Nanobody design against a DUF2188 protein

The target is a DUF2188 domain-containing protein from Verrucomicrobiota, possibly one domain of a longer chain. Its sequence is: MTTLIEIRPHRGGWQCYEGKGVAPYFIEADAKGSAIDYATNRMKGRTGEIRVYDAAGAIERTIAFDGCR

The site spans one face of a helix and the neighbouring loops, and mixes charged, aromatic and small hydrophobic residues. The binder is a 125-residue nanobody that starts as: QVQLVETGGGLVQAGGSLRLSCAASGRSIRNFDMAWFRQAPGTEREFVALINVGGRTWYADSVKGRFVISRDNDKNMAYLQMNSLKSEDTAIYYCGAKPNYSDDDEDEDDEDDYWGQGTQVTVSS

Computed backbone of the complex, before any changes:
Amino acid sequence: MTTLIEIRPHRGGWQCYEGKGVAPYFIEADAKGSAIDYATNRMKGRTGEIRVYDAAGAIERTIAFDGCR
Amino acid sequence: QVQLVETGGGLVQAGGSLRLSCAASGRSIRNFDMAWFRQAPGTEREFVALINVGGRTWYADSVKGRFVISRDNDKNMAYLQMNSLKSEDTAIYYCGAKPNYSDDDEDEDDEDDYWGQGTQVTVSS
Repeated sequence: MTTLIEIRPHRGGWQCYEGKGVAPYFIEADAKGSAIDYATNRMKGRTGEIRVYDAAGAIERTIAFDGCR
Repeated sequence: QVQLVETGGGLVQAGGSLRLSCAASGRSIRNFDMAWFRQAPGTEREFVALINVGGRTWYADSVKGRFVISRDNDKNMAYLQMNSLKSEDTAIYYCGAKPNYSDDDEDEDDEDDYWGQGTQVTVSS
């Protein structure tokens, strides 16, 4: 099973998406960093990736996880 | 399966405090990230706070410094302490549980997130 978490700019902040359901949204200083921090912590011990998007909707960064750490 | 029931909502004056409780049954919450969301009429459900299995917390900026999420795994409870309440905090508050398993610890089946039915919080001016 692979997990995908997407982090997208949204209305002045940064929204995490992980399928349906419970996912946070950050808005103030370092909102992007907070979103990445949440997603990285959630990916520990899991296989998958985090995709961070820029304002144009293109992938700015991909962080891969292989389930080992 | 997990059932979640929110309590503690009600009418409170601006500047006041409320404590919401989320009682889980069916399974222990120790393998779940616990969260609070809220929804006011005509809006989408908005993230409020999350506490992971290890007790680390994340908050929406609109509630930072005013709200505190906590959990008590022994009692199978999550809590939201709400201080310095404002009229904009008026909403139905929902407790959510998101499974937090590693690939190494579980079989490969995904498990859905769980939601409570909500409790109304109304802040009067």

All structures and binding effects described here are computed, not measured. Numbering runs sequentially along each chain and follows no antibody scheme. Each candidate makes substitutions in the working design, the best binder up to that point.

Arg56Lys + Ser102Thr changes a CDR2 arginine that forms a salt bridge with target Asp37 and a CDR3 serine resting against target Gly45. Taken together, the two are predicted to give tighter binding than the starting design, and this candidate becomes the working design. Both contacts persist, and binder Lys98 no longer sits unfavourably close to the like charge of target Arg42. That relief may help, but neither substitution can be credited separately.

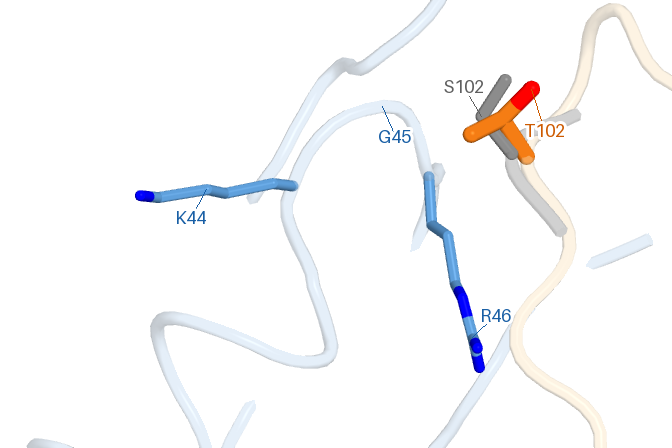
Ser102Thr beside target Lys44, Gly45 and Arg46, with the old side chain gray, the new one orange and target residues blue. Here and below, any dashes link polar atoms that lie close in one sampled model; only those that persist from model to model count as bonds in the text.

Leu50Glu + Asp113Tyr replaces a CDR2 leucine lying against target Tyr38 and a CDR3 aspartate hydrogen-bonded to the backbone of target Val22. This variant is expected to bind far more weakly than the working design, and it is dropped. No reliable bound arrangement emerges. Burying a charge at position 50 or crowding the target loop with a ring at 113 could each be responsible.

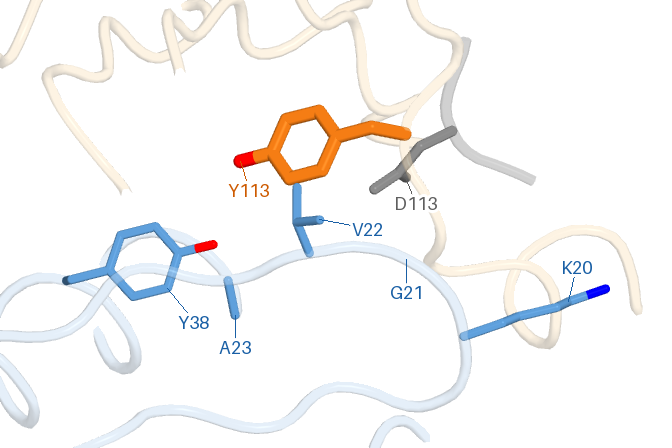
Asp113Tyr overlaid on the earlier pose, with target Lys20 to Ala23 and Tyr38.

Asp33Asn neutralises the CDR1 residue that forms a salt bridge with target Arg42. Given this substitution, the model expects greatly diminished binding, so Asp33 stays. The nanobody can no longer be placed with confidence. Since asparagine is almost the same size as aspartate, the charge is probably what matters.

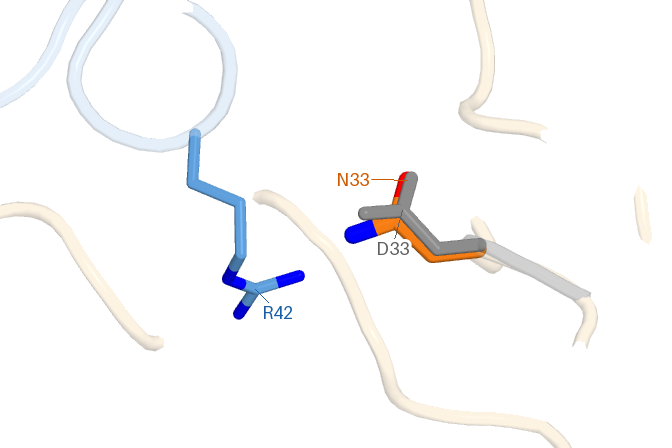
Asp33Asn overlaid on the earlier pose, with target Arg42.

Trp58Tyr + Asp113Asn alters a CDR2 tryptophan that covers target Phe26, Asp37, Tyr38 and Asn41 and hydrogen-bonds to that aspartate, along with the CDR3 link to the backbone of target Val22. With both in place, predicted binding is weaker, and neither is kept. Tyr58 hydrogen-bonds to target Asp37 and Asn41 but no longer packs against the latter, while Asn113 moves to target Gly21 and the backbone of Lys20. The smaller ring or the displaced backbone bond may account for the loss.

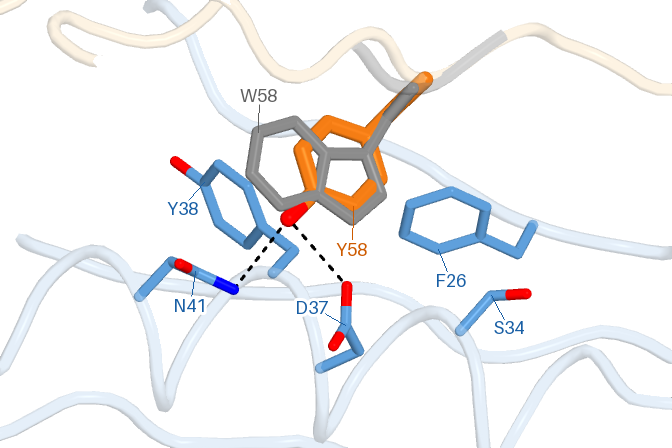
Trp58Tyr among target Phe26, Ser34, Asp37, Tyr38 and Asn41.

Asp33Tyr + Trp58Tyr replaces the partner of target Arg42 and the tryptophan on the target helix. This variant is predicted to bind far less tightly than the working design, and is set aside. The model finds no dependable placement for it. Tyr58 is compatible with a bound pose in the previous candidate, so losing the charge at binder position 33 is the likelier cause.

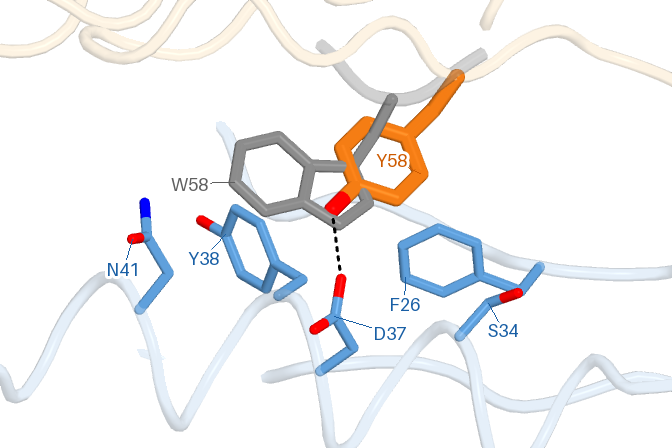
Trp58Tyr with target Phe26, Ser34, Asp37, Tyr38 and Asn41.

Asp103Tyr changes a CDR3 residue that pairs backbone to backbone with target Gly45, leans on Arg46 and hydrogen-bonds to Thr47. One would expect weaker binding than for the working design, which stands. The tyrosine makes no lasting contact, and binder Tyr101 and Thr102 lose their holds on target Arg46 and Gly45. The ring seems too large to let this stretch lie along the target loop.

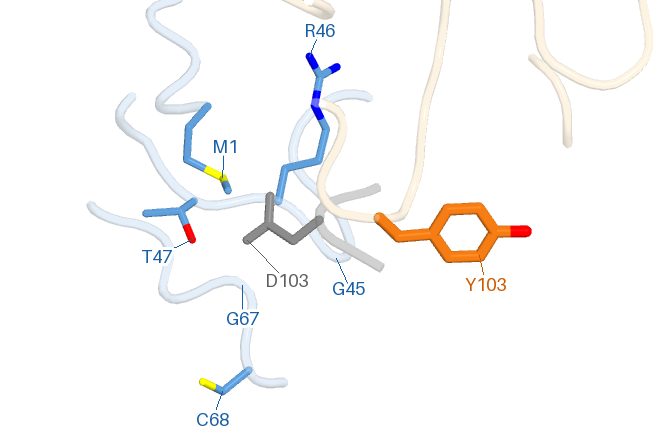
Asp103Tyr near target Met1, Gly45 to Thr47, Gly67 and Cys68.

Glu106Tyr replaces a glutamate in the acidic run of CDR3 that has no persistent target contact. Here the model expects improved binding, and the substitution is carried forward. Tyr106 settles against target Met1, and binder Tyr101 gains packing with target Arg46. Aromatic rings pair well with methionine, so the gain plausibly comes from giving an idle position a nonpolar contact.

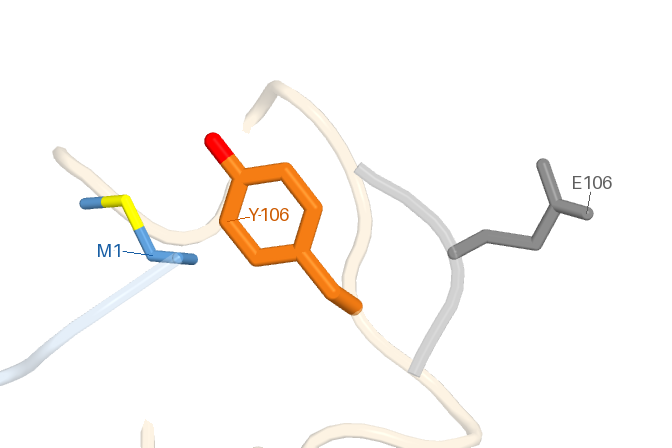
Glu106Tyr and target Met1, with the earlier binder overlaid on the new pose.

Phe32Tyr + Asp103Asn changes a CDR1 residue with no regular target contact and the aspartate lying along target Gly45 to Thr47. With the pair in place, predicted binding is stronger, and both join the working design. Tyr32 still makes no lasting contact. Asn103 keeps the backbone pairing with target Gly45, the packing against Arg46 and one hydrogen bond to Thr47, while binder Tyr101 loses its new packing. Position 103 apparently needs no charge, but the contacts do not explain the gain.

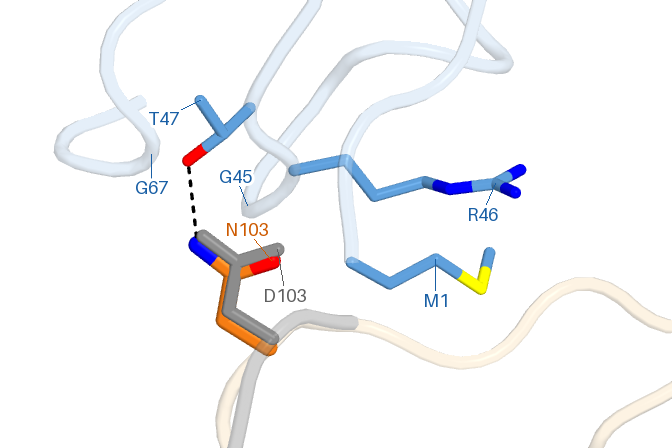
Asp103Asn near target Met1, Gly45 to Thr47 and Gly67.

Lys98Glu reverses the charge of a CDR3 lysine that hydrogen-bonds to the backbone of target Glu18 and Val22 and lies against Val22 and Arg42. Taken alone, it is predicted to make binding much weaker, and Lys98 stays. The glutamate gains a salt bridge with target Arg42 and a hydrogen bond to Tyr38, but loses both backbone bonds and approaches the like charge of target Glu18. Those costs probably dominate, since a carboxylate cannot donate hydrogen bonds to backbone carbonyls as lysine can.

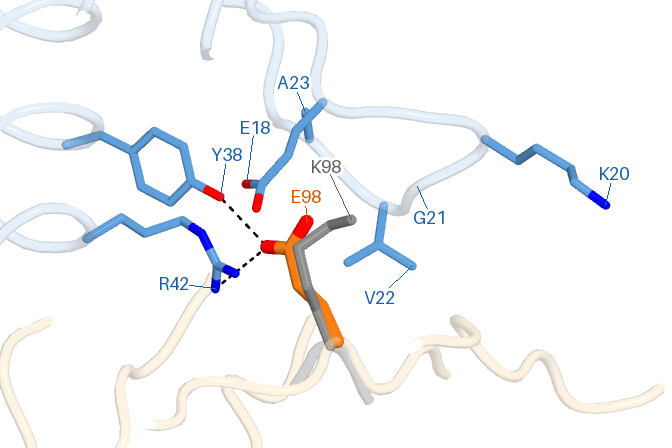
Lys98Glu among target Glu18, Lys20 to Ala23, Tyr38 and Arg42.

Gly96Leu adds a side chain at the base of CDR3, where glycine only grazes target Val22. One would expect this variant to bind about as tightly as the working design, which is retained. Leu96 packs against target Val22, but binder Lys98 loses its own packing there and its bond to target Glu18, and binder Phe37 leaves target Ala23. The gains and losses appear to cancel.

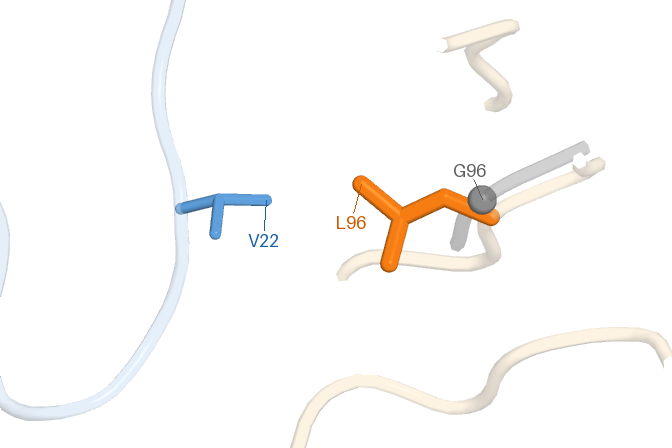
Gly96Leu beside target Val22.

Asn52Tyr + Asn100Glu replaces a CDR2 asparagine that brushes target Asn41 and a CDR3 asparagine that brushes target Arg42 and Arg46. Given both, the model expects sharply diminished binding, and they are dropped. Tyr52 engages target Asn41 and Arg42, and the backbone of Glu100 bonds to both arginines. However, the nanobody shifts, breaking the salt bridge from its Lys64 to target Glu28 and the contacts of its Tyr101 and Thr102. The new contacts seem to come at the expense of the overall fit.

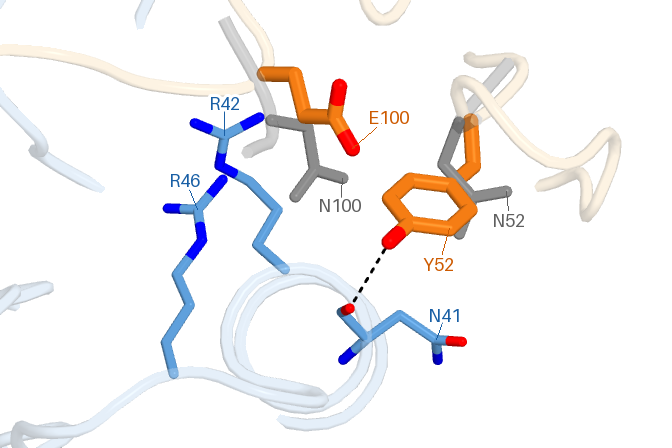
Asn52Tyr + Asn100Glu with target Asn41, Arg42 and Arg46.

Asn103Phe + Tyr114Glu changes the asparagine bound along target Gly45 to Thr47 and a CDR3 tyrosine in marginal contact with target Val22. With these in place, computed binding is far weaker, so the working design stands. Phe103 only skims target Gly45, binder Thr102 loses its contact there, and Glu114 remains marginal. The lost hydrogen bonds at 103 are the likelier cause, though the two changes are not separated.

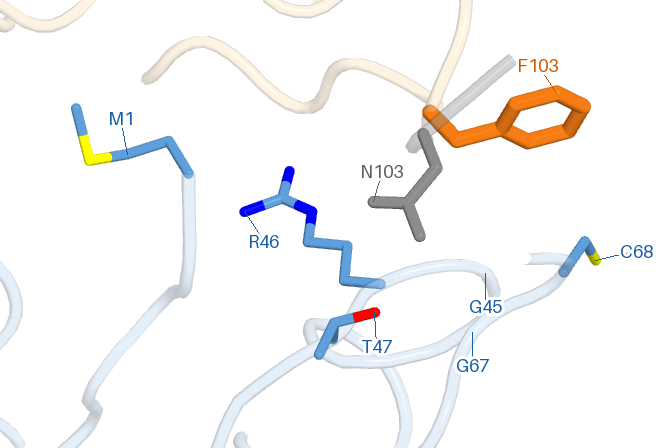
Asn103Phe near target Met1, Gly45 to Thr47, Gly67 and Cys68.

Asn103Tyr + Tyr114Arg alters the same two residues, one bonded to target Gly45 and Thr47 and the other at the edge of Val22. This variant is predicted to bind far less tightly, and is not kept. Tyr103 has no stable contact, binder Thr102 again leaves target Gly45, and Arg114 hardly reaches the target. Similar results with opposite charges at 114 point towards the ring at 103.

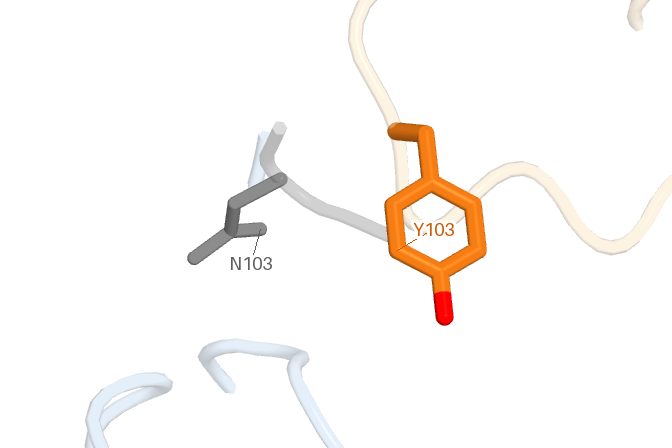
Asn103Tyr, with the earlier binder overlaid on the new pose.

Asn100Asp puts a charge on the CDR3 residue that lightly touches target Arg42 and Arg46. One would expect much weaker binding than for the working design, so Asn100 stays. The aspartate forms no salt bridge with either arginine, and binder Asn103 loses its backbone bond to target Gly45 and its packing against Arg46. A new salt bridge from binder Asp112 to target Lys20 does not compensate. Another acid may distort this already acidic loop.

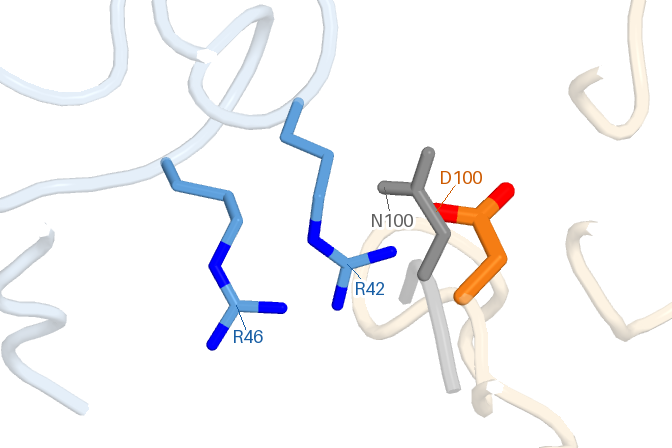
Asn100Asp beside target Arg42 and Arg46.

Tyr59Ser + Tyr106Ile replaces a CDR2 tyrosine that grazes target Phe26 and the CDR3 tyrosine resting on target Met1. Given the pair, the model expects greatly diminished binding, and both tyrosines remain. Ser59 is still peripheral, Ile106 does not hold target Met1, and binder Lys98 and Asp113 lose bonds to the backbone of target Glu18 and Val22, respectively. Isoleucine may lack the ring's reach, although a structural role for Tyr59 is also possible.

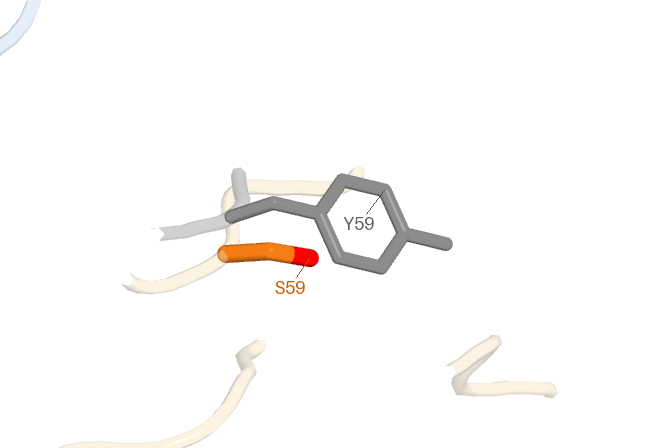
Tyr59Ser in close-up.

Asn103Tyr, now by itself, replaces the asparagine that contacts target Gly45, Arg46 and Thr47. With it in place, predicted binding is far weaker, and it is discarded. The tyrosine keeps none of those contacts, and binder Thr102 parts from target Gly45. This substitution is thus sufficient for a large predicted loss without any change at 114, probably because the ring does not fit.

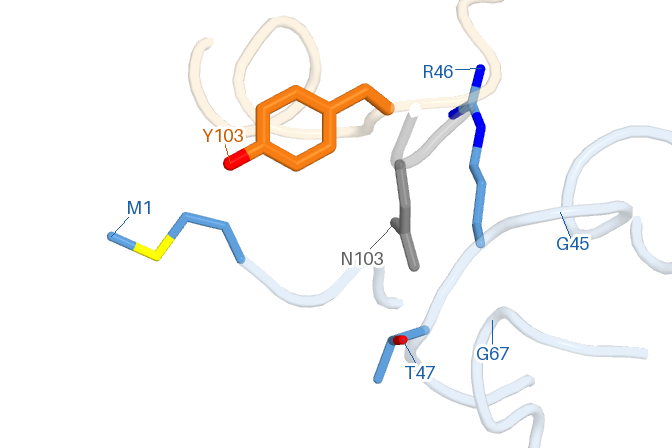
Asn103Tyr near target Met1, Gly45 to Thr47 and Gly67.

Tyr101Gly removes the side chain of a CDR3 residue whose backbone hydrogen-bonds to target Arg46. Taken alone, this variant is predicted to bind much less tightly, and Tyr101 stays. The backbone bond survives, but contacts rearrange elsewhere: binder Asp112 and Asp113 engage target Lys20, while binder Phe37 and Lys64 lose target Ala23 and Glu28. The local contacts do not explain the loss, though glycine may leave CDR3 too flexible.

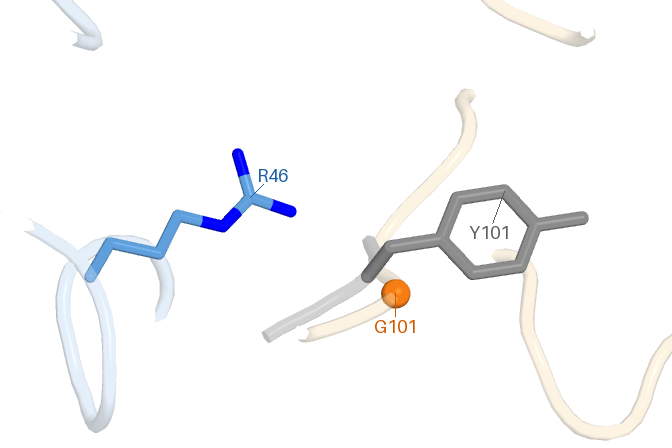
Tyr101Gly beside target Arg46.

The best design carries Phe32Tyr + Arg56Lys + Ser102Thr + Asp103Asn + Glu106Tyr. It has a confidently modelled interface and is predicted to bind far better than the start. Its sequence is: QVQLVETGGGLVQAGGSLRLSCAASGRSIRNYDMAWFRQAPGTEREFVALINVGGKTWYADSVKGRFVISRDNDKNMAYLQMNSLKSEDTAIYYCGAKPNYTNDDYDEDDEDDYWGQGTQVTVSS

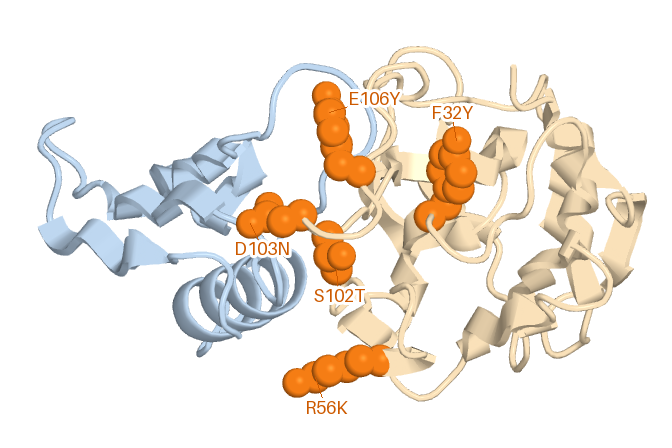
The final complex, with the target pale blue, the binder pale orange and side chains that differ from the start as orange spheres.

On the target helix, the predictions favour a binder with an acid at position 33 facing target Arg42, a base at 56 facing target Asp37, and Leu50 and Trp58 covering the surface around target Tyr38. At the loop around target Val22, they favour binder Lys98 and Asp113 for hydrogen bonds to the target backbone, with framework Phe37, Phe47 and Trp115 supplying packing. Along target Gly45 to Thr47, they favour a small polar residue at binder position 103, supported by Asn100 and Tyr101, with a tyrosine at 106 to reach target Met1.

The predictions disfavour removing the charge at binder position 33, an aromatic ring at 103, an acid at 98 or 100, and glycine at 101. They also suggest that an added contact, even a salt bridge, is worth little when it costs the hydrogen bonds to this target's loop backbones.